# Substitutions in an antibody Fv directed at the KH domain of maize ERA1

The target was the KH type-2 domain of the chloroplastic GTPase ERA1 from Zea mays.

Target sequence: YRQEIPYSCQVNVVSYKSRPAAKDFIQVEILVEKESQRGIILGKDGKSIKMLATASRLDIEDFLQKKVYLEVEVKVKE

Starting Fv, with each chain numbered sequentially: VH: QVQLVQSGAEVKKPGASVKVSCKGSGYTFTIFDMHWVRQAPGQRLEWIGEINSKDGTTRYNQKFKGRVTLTVDISASTAYMELSSLRSEDTAVYYCARELDPETNSEIWGQGTLVTVSS VL: DVVMTQSPLSLPVTPGEPASISCRSSQSLINRERENELNWYLQKPGQSPQLLIYGGSNRASGVPDRFSGSGSGTDFTLKISRVEAEDVGVYYCMQDFKTPHTFGQGTKVEIK

Backbone model:
């Protein structure tokens, strides 16, 4: 991670698709309690979440020694 | 139909730059990385680098040491490779290739672009 | 850089006979998911390369089952059970485990 998430939030892997010797496809959601927290994580024009997603993808790829497609969505808990 | 169509052949002098385009069609451009590979006459294939079509992150073969720049234009579904400070040994066919799609088990290559560098 | 070494570099064949190409890497190509990052390509005369085998042993779409890949770690083999005239060209192994991705020298397969 480039940033620590300072709030009480939950990270869920919604989907993980793997194929032999091919790019893994991963969908993740970040659940927060308030819309204000969601806005902070997204950042202006979604720039903060894009940077987080790129950094996270690169970390996952380094760990697996394999390429990954990563989608990240930020949602408010109901 | 999935295809990659590259720009036409180029003749350049030493010290010049060249920019090769690679337009993708028939697939979602941002899901798959684009690779660039070249082949000098009678030589093996040589990997130049790759670009993530979604976020623009690049990895380069350090052999090219800052002479290569990979970019994408997502709205045009087009990738670009620019090679500067051309030398005669840069004469080659340059290919773009879309990485393997695990759903279709296919990897797609462009038709190649001959770049000739001569004095 | 990971060095990829092919043998033989030239392979004259008779149609209907088997052929085998060896590829050796200077380091292991196994990732954390226990997969080999080793690919085989065929470049027919005057054409772009085409993927034959990925991940050491997986056939790409449209590749006939007479082509098979085997091996793991540092030693890999491409086999053609019965060579056909359309199989002529240069075969390359390629690793996509480490940057830069690197190719073997190529094996030229030709009739007679």
């Amino acid at each position: 991670y480039r940033q620590e998430i300072p709030y009480s939030c939950q990270v869920n892997v919604v989907s993980y698709k793997s194929r032999p010797a091919a790019k893994d496809f991963i969908q993740v959601e970040i659940l927060v309690e308030k819309e204000s927290q969601r806005g902070i994580i997204l950042g202006k024009d979604g720039k903060s979440i894009k940077m987080l997603a790129t950094a996270s993808r690169l970390d996952i790829e380094d760990f697996l020694q394999k390429k990954v497609y990563l989608e990240v969505e930020v949602k408010v808990k109901e | 139909q999935v295809q990659l169509v590259q720009s036409g052949a180029e003749v350049k002098k030493p010290g010049a730059s060249v920019k090769v385009s690679c337009k993708g069609s028939g697939y979602t451009f941002t899901i798959f990385d684009m690779h660039w590979v070249r082949q000098a006459p009678g030589q093996r294939l040589e990997w130049i680098g790759e670009i993530n079509s979604k976020d623009g992150t690049t990895r380069y073969n350090q052999k090219f040491k800052g002479r290569v720049t990979l970019t994408v234009d997502i709205s045009a579904s087009t990738a670009y490779m620019e090679l500067s400070s051309l030398r005669s040994e840069d004469t080659a066919v340059y290919y773009c290739a879309r990485e393997l799609d695990p759903e279709t088990n296919s990897e797609i290559w462009g038709q190649g672009t001959l770049v000739t560098v001569s004095s | 850089d990971v060095v990829m070494t092919q043998s033989p570099l030239s392979l004259p064949v008779t149609p209907g006979e088997p052929a085998s190409i060896s590829c050796r890497s200077s380091q292991s190509l196994i990732n954390r998911e226990r997969e080999n990052e080793l690919n085989w390509y065929l470049q027919k005369p005057g054409q772009s390369p085409q993927l034959l085998i990925y991940g050491g042993s997986n056939r790409a779409s449209g590749v006939p089952d007479r082509f098979s890949g085997s091996g793991s770690g540092t030693d890999f083999t491409l086999k053609i059970s019965r060579v056909e005239a359309e199989d002529v060209g240069v075969y390359y192994c390629m690793q996509d485990f480490k940057t830069p991705h690197t190719f073997g020298q190529g094996t030229k397969v030709e009739i007679k």

Every structure and binding outcome described here was predicted by computation, and none was measured.

## Heavy Ile31Leu, heavy Pro102Gly and light Tyr54Met

Together, heavy Ile31Leu, heavy Pro102Gly and light Tyr54Met were predicted to be neutral, so the starting Fv remained the working design. Leucine kept the backbone hydrogen bond to target Lys23 and the packing against Tyr69, but lost target Phe25. Glycine only grazed target Arg19 and Ala22, and methionine gave up target Ala21. New packing by heavy Lys54 and Leu100 may have offset these losses.

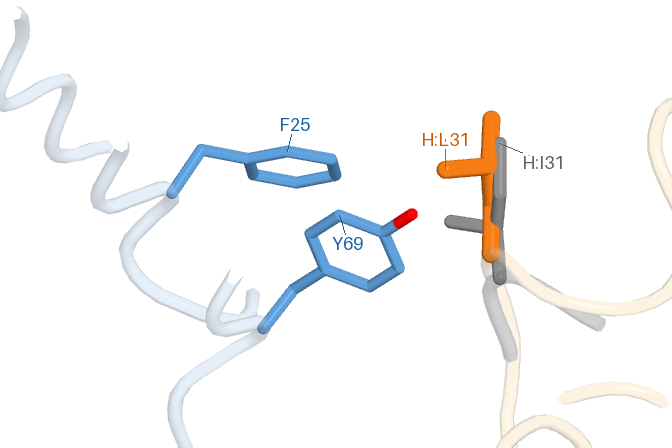
Heavy Ile31Leu, with the old side chain in gray, the new one in orange, and target Phe25 and Tyr69 in blue. Dashes in these pictures mark polar contacts in a single prediction; some don't hold up in repeat predictions, and the text doesn't count them.

## Heavy Gly56Arg, heavy Glu103Asp and light Asn58Tyr

The modelled interface improved with heavy Gly56Arg, heavy Glu103Asp and light Asn58Tyr, and all three entered the working design. The arginine made no stable target contact, and the aspartate preserved a salt bridge to target Arg19. The tyrosine lay against target Pro20 and Ala21, which asparagine had scarcely reached. An aromatic ring suits such a nonpolar loop, although this variant did not isolate its contribution.

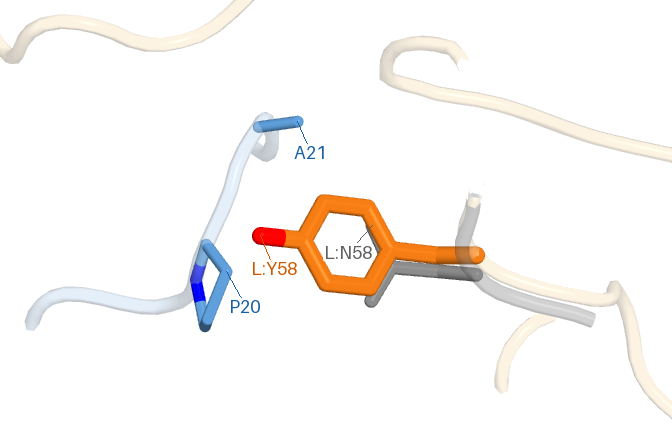
Light Asn58Tyr beside target Pro20 and Ala21.

## Light Phe97Leu

Light Phe97Leu was predicted to be neutral and was not kept. Leucine packed against target Gln65 as phenylalanine had, suggesting that this contact did not require an aromatic ring.

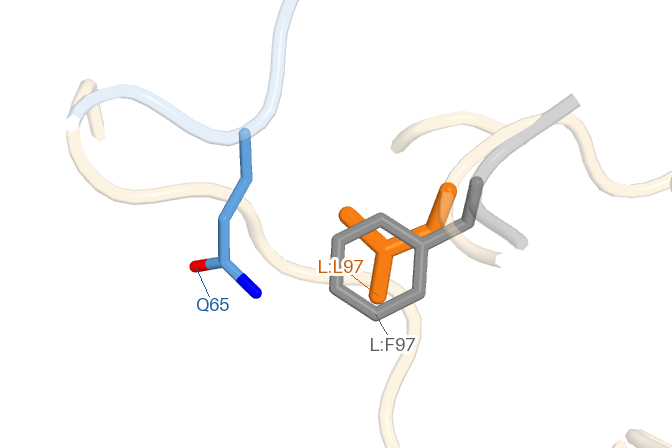
Light Phe97Leu beside target Gln65.

## Heavy Asp103Gln

Heavy Asp103Gln left predicted binding about the same and was set aside. The salt bridge to target Arg19 dwindled to a marginal contact, while light Glu35 regained bonds to target Ala21 and Lys66. Either the bridge contributed little or these gains compensated for it.

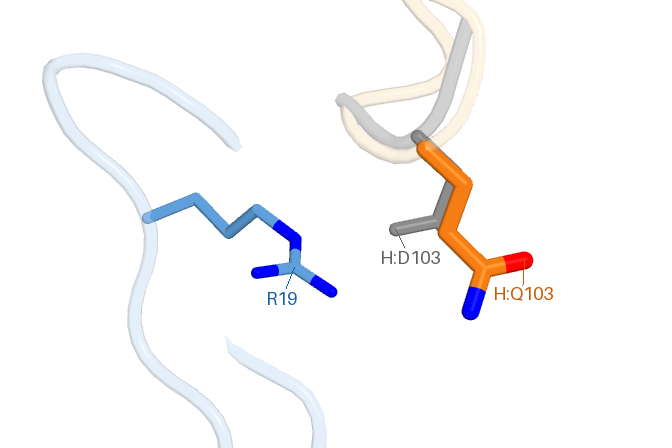
Heavy Asp103Gln near target Arg19.

## Heavy Ile31Tyr, heavy Glu107Gln and light Phe97Leu

The predicted effect of combining heavy Ile31Tyr, heavy Glu107Gln and light Phe97Leu was negative, and the variant was discarded. Tyrosine and leucine reproduced their predecessors' contacts, and heavy position 107 had no stable target contact in either form. Elsewhere, heavy Asp33 lost its salt bridge to target Lys23, and light Arg32 lost a hydrogen bond to target Gln65. The contacts did not reveal which substitution was responsible.

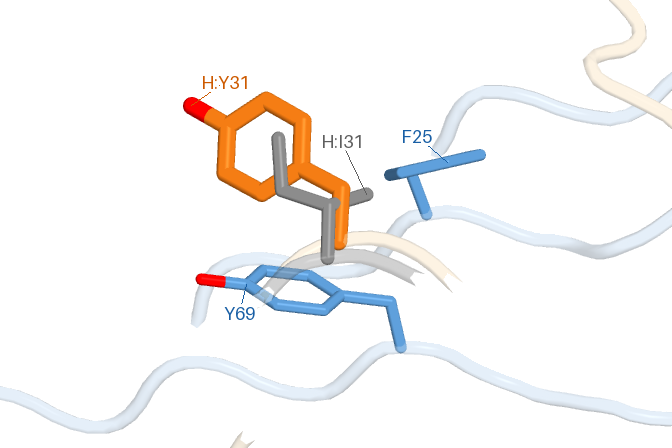
Heavy Ile31Tyr with target Phe25 and Tyr69.

## Heavy Thr57Asp

Heavy Thr57Asp was predicted to weaken binding and was dropped. Its hydrogen bond to target Arg57 became a salt bridge, but neighbouring heavy Asp55 lost its hydrogen bond to target Thr54, and heavy Lys54 no longer packed against target Tyr69. The bridge from heavy Asp33 to target Lys23 also disappeared. A second carboxylate so near heavy Asp55 may have disturbed a loop that already satisfied the arginine.

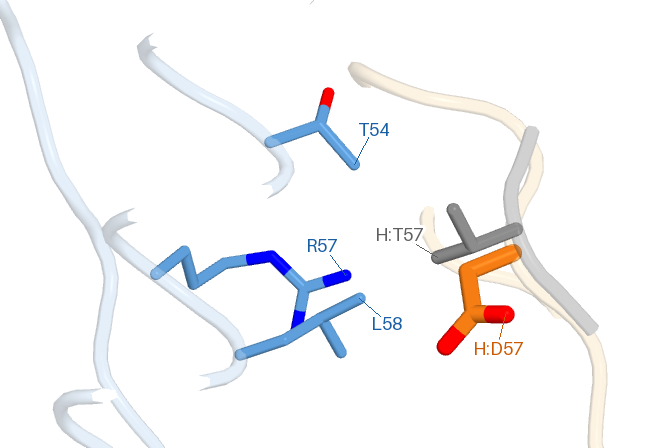
Heavy Thr57Asp near target Thr54, Arg57 and Leu58.

## Heavy Ile31Lys, light Glu37Asn and light Tyr58Asn

A variant carrying heavy Ile31Lys, light Glu37Asn and light Tyr58Asn was predicted to be neutral and was not adopted. Lysine gave up the packing against target Phe25 and Tyr69 and the backbone hydrogen bond to target Lys23. Light position 37 lost its faint contacts, and light position 58 drew back from target Pro20 and Ala21. Gains elsewhere, including a salt bridge from heavy Glu99 to target Lys67, may have balanced these losses.

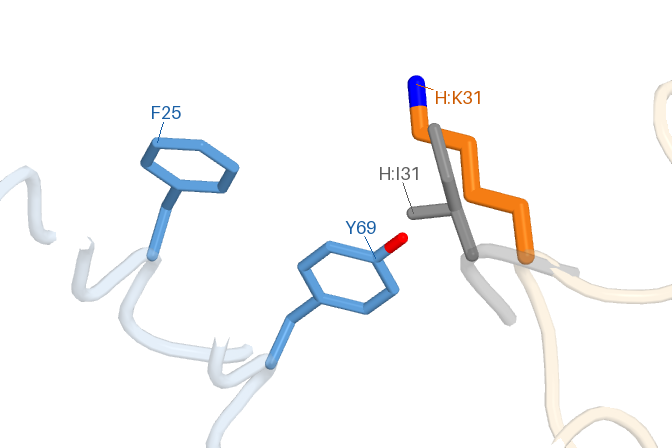
Heavy Ile31Lys with target Phe25 and Tyr69.

## Heavy Pro102Gln

With heavy Pro102Gln the modelled interface deteriorated, so proline stayed. Glutamine still reached target Arg19 and Ala22, but not Phe25. Heavy Ile31 also lost its packing against target Phe25 and Tyr69, and heavy Asp33 its bridge to target Lys23. Since glycine had been tolerated in combination, the longer polar side chain seemed a likelier cause than the loss of proline's rigidity.

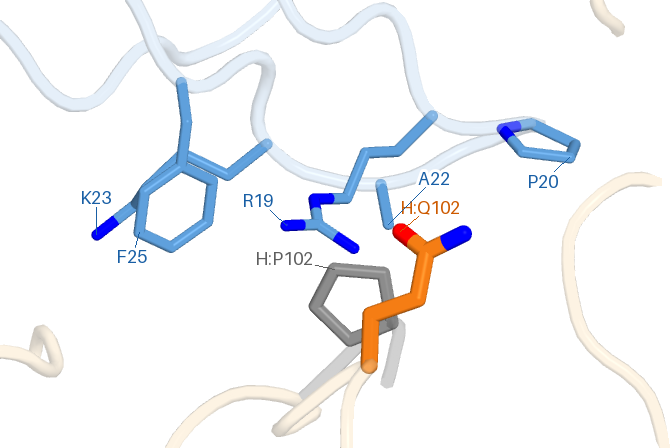
Heavy Pro102Gln among target Arg19, Pro20, Ala22, Lys23 and Phe25.

## Light Glu33Leu

Light Glu33Leu was predicted to be slightly beneficial and joined the working design. Glutamate had formed a salt bridge with target Lys66, but had also placed a negative charge near target Asp24. Leucine packed against target Leu64 and Lys66, while light Glu35 took over the bridge and regained a hydrogen bond to the backbone of target Ala21. Relief of charge repulsion and added nonpolar contact plausibly explained the small gain.

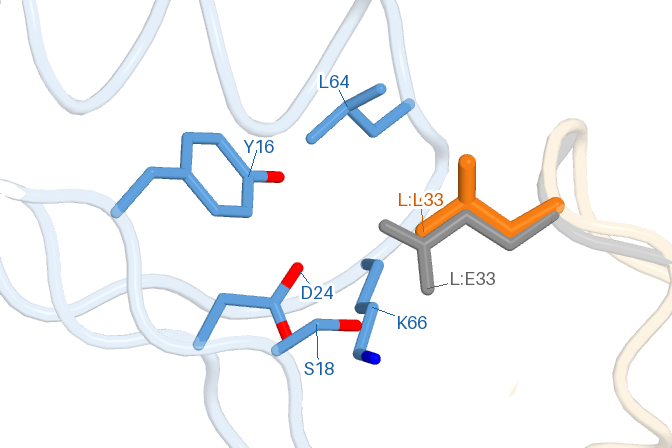
Light Glu33Leu among target Tyr16, Ser18, Asp24, Leu64 and Lys66.

## Light Asn31Thr

Light Asn31Thr was predicted to be deleterious and was rejected. Both side chains rested against target Gln65, so the local contact offered no explanation. The cost may have arisen further away, where heavy Asp33 and Glu99 lost salt bridges to target Lys23 and Lys67, respectively.

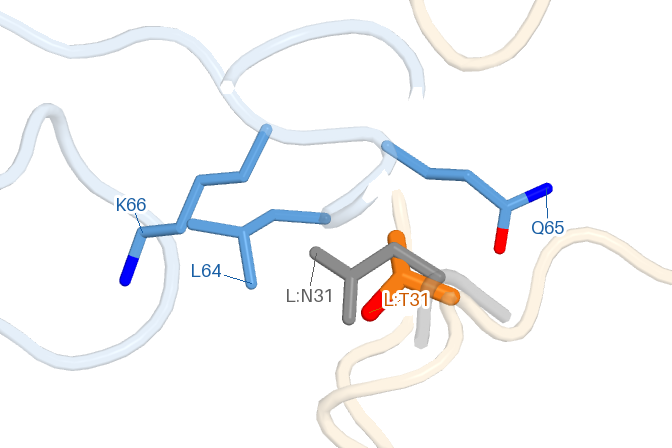
Light Asn31Thr beside target Leu64, Gln65 and Lys66.

## Heavy Met34Ile

Heavy Met34Ile had no appreciable predicted effect and was not retained. Neither residue made a stable target contact, and the packing gained and lost elsewhere appeared to cancel out.

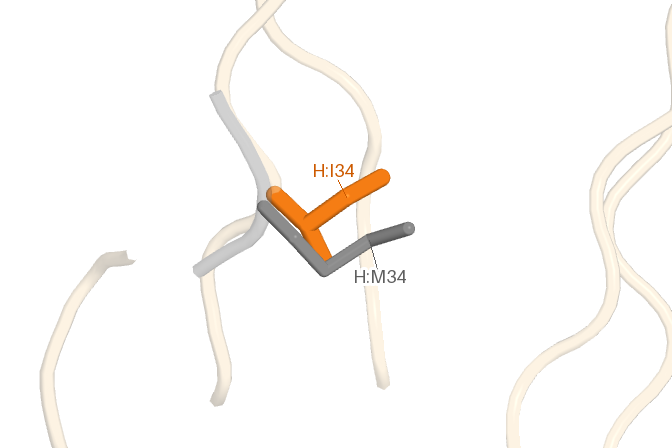
Heavy Met34Ile, with no target residue close enough to be drawn.

## Light Glu35Tyr

Light Glu35Tyr was predicted to weaken binding greatly and was discarded. Glutamate had linked two target loops through a hydrogen bond to the Ala21 backbone and a salt bridge to Lys66. With tyrosine, the complex could not be modelled reliably, so its contacts remained unknown. A bulky, uncharged ring was presumably a poor replacement for that carboxylate.

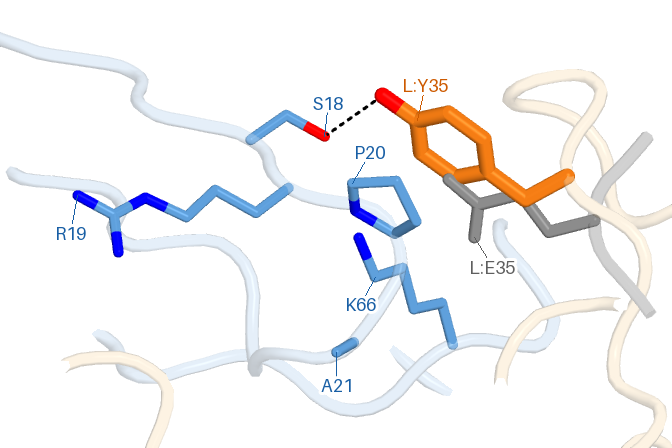
Light Glu35Tyr with target Ser18, Arg19, Pro20, Ala21 and Lys66.

## Heavy Asp103Glu

The reversion heavy Asp103Glu was predicted to be neutral, and aspartate was kept. Both acids formed a salt bridge with target Arg19, so side-chain length seemed unimportant. This suggested that the earlier three-substitution gain owed little to heavy Glu103Asp.

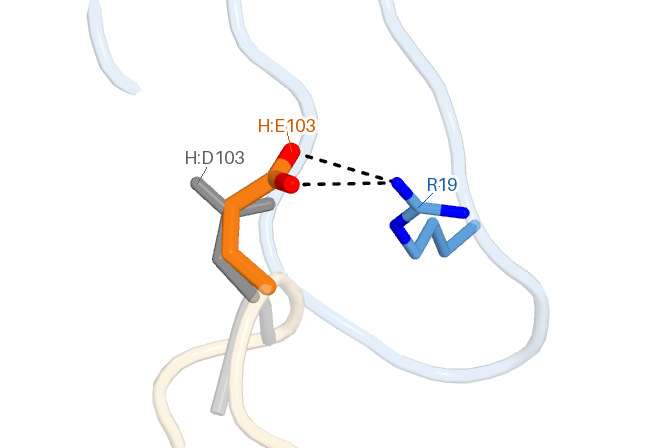
Heavy Asp103Glu beside target Arg19.

## Heavy Asp33Gln, heavy Asp103Gln and light Tyr54Phe

Heavy Asp33Gln, heavy Asp103Gln and light Tyr54Phe together had a strongly negative predicted effect, and none was kept. Previously, heavy Asp33 had paired with target Lys23 and Lys67, heavy Asp103 had paired with target Arg19, and light Tyr54 had rested on target Ala21. No trustworthy binding arrangement emerged for the variant. Because heavy Asp103Gln alone had been neutral, loss of the charge between the two lysines was the leading suspect, although it was not tested separately.

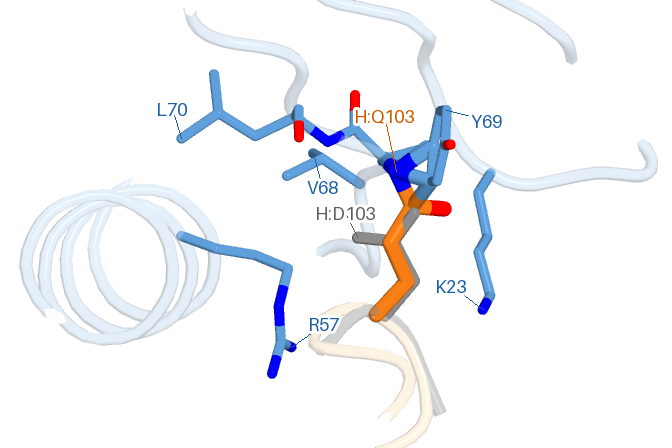
Heavy Asp103Gln, with the old binder superimposed on the new pose and target Lys23, Arg57, Val68, Tyr69 and Leu70 drawn.

## Heavy Ile31Tyr

On its own, heavy Ile31Tyr was predicted to be neutral, and isoleucine remained. Tyrosine kept the backbone hydrogen bond to target Lys23 and the packing against Tyr69, but lost target Phe25. As light Phe97Leu had also been neutral alone, the earlier deterioration involving both pointed to heavy Glu107Gln or to a combined effect, though the working design had since changed.

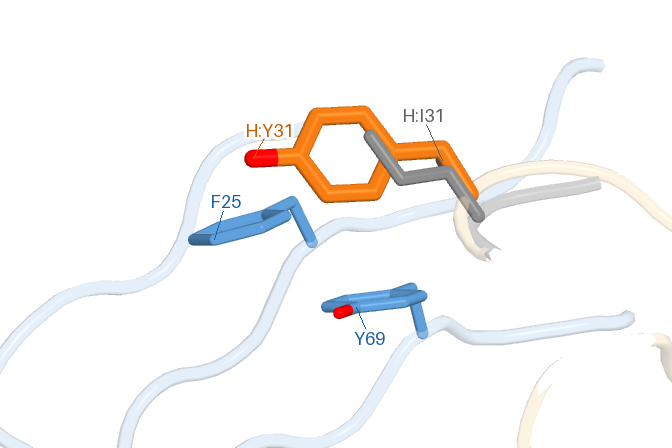
Heavy Ile31Tyr near target Phe25 and Tyr69.

## Heavy Arg59Glu, light Leu33Lys and light Asn36Val

The modelled interface neither improved nor deteriorated with heavy Arg59Glu, light Leu33Lys and light Asn36Val, which were not carried forward. Charge reversal at heavy position 59 removed a salt bridge to target Glu61. The lysine kept the packing against target Leu64 and added a hydrogen bond to target Ser18 and a salt bridge to target Asp24, but approached the like charge of target Lys66. Valine, like asparagine, only brushed target Ala21. Opposing effects may have cancelled.

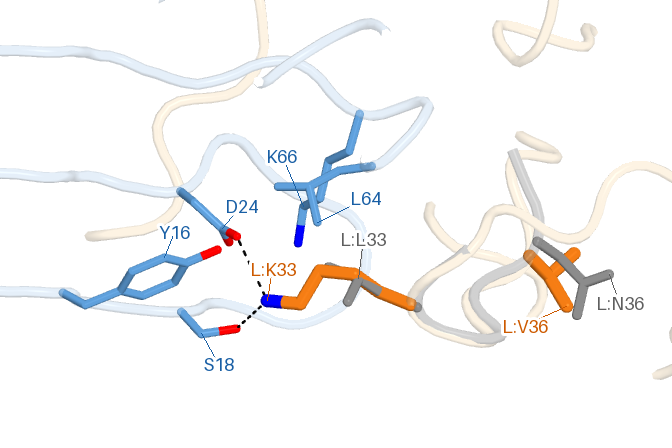
Light Leu33Lys and Asn36Val with target Tyr16, Ser18, Asp24, Leu64 and Lys66.

## Light Glu37Met

Light Glu37Met was predicted to strengthen binding and was added to the working design. Glutamate had made only glancing contact with target Gln65 and Lys66. Methionine instead packed against target Ala21, a contact that light Tyr54 and Tyr58 gave up. Replacing a carboxylate that lacked a firm target partner with a flexible nonpolar side chain probably suited the alanine's methyl group.

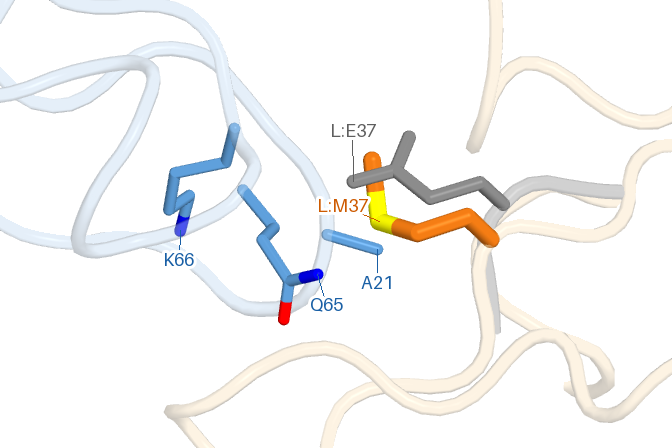
Light Glu37Met with target Ala21, Gln65 and Lys66.

## Light Leu33Tyr, Glu35Pro and Met37Ala

The combination of light Leu33Tyr, Glu35Pro and Met37Ala was predicted to be highly deleterious and was rejected. Tyrosine packed against target Phe63 and Leu64 rather than Leu64 and Lys66. Proline still touched target Pro20 but lost the bonds to Ala21 and Lys66, and alanine made no stable target contact. Heavy Ile31 also lost its contacts, suggesting a wider shift. The result was consistent with a need for light Glu35, without isolating that residue.

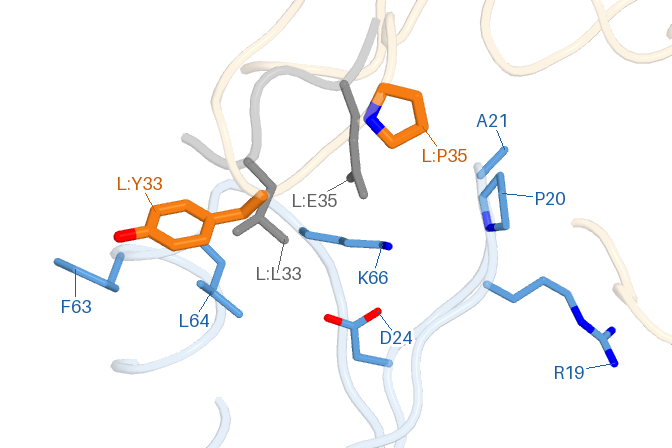
Light Glu35Pro and Leu33Tyr with target Arg19, Pro20, Ala21, Asp24, Phe63, Leu64 and Lys66.

## The resulting design

The best design was the working design obtained with light Glu37Met, which also carried heavy Gly56Arg, heavy Glu103Asp, light Glu33Leu and light Asn58Tyr. Its predicted binding was far better than that of the starting Fv, and its interface was modelled with moderate confidence.

Final sequence: VH: QVQLVQSGAEVKKPGASVKVSCKGSGYTFTIFDMHWVRQAPGQRLEWIGEINSKDRTTRYNQKFKGRVTLTVDISASTAYMELSSLRSEDTAVYYCARELDPDTNSEIWGQGTLVTVSS VL: DVVMTQSPLSLPVTPGEPASISCRSSQSLINRLRENMLNWYLQKPGQSPQLLIYGGSYRASGVPDRFSGSGSGTDFTLKISRVEAEDVGVYYCMQDFKTPHTFGQGTKVEIK

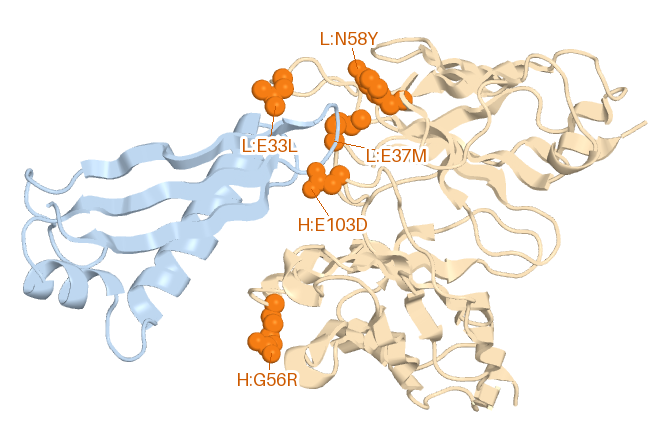
The final complex, with the target in pale blue, the binder in pale orange and the side chains that differ from the start as orange spheres.

## What the predictions favoured

The predictions favoured acidic side chains facing the target's loop lysines. Heavy Asp33, Glu50 and Glu99 surrounded target Lys23 and Lys67, while light Glu35 joined target Lys66 to the Ala21 backbone. Every large predicted loss involved replacing light Glu35 or heavy Asp33, although only the former was changed alone.

Around these charges, nonpolar packing was favoured: light Met37 against target Ala21, light Leu33 against target Leu64 and Lys66, and compact heavy Pro102 against target Arg19, Ala22 and Phe25. Light Tyr58 covered target Pro20, but its individual value remained uncertain. Heavy Asp55 and an uncharged heavy Thr57 suited the helix bearing target Thr54 and Arg57, while light Asn31 and Arg32 held the target segment from Phe63 to Gln65. Heavy positions 31 and 103 and light position 97 accepted alternatives without benefit.

The predictions argued against removing the lysine-facing acids, restoring glutamate at light position 33 or 37, and introducing heavy Thr57Asp, heavy Pro102Gln or light Asn31Thr. Each of those three substitutions cost the salt bridge between heavy Asp33 and target Lys23, so a promising local contact was best judged alongside its effects on the rest of the modelled interface.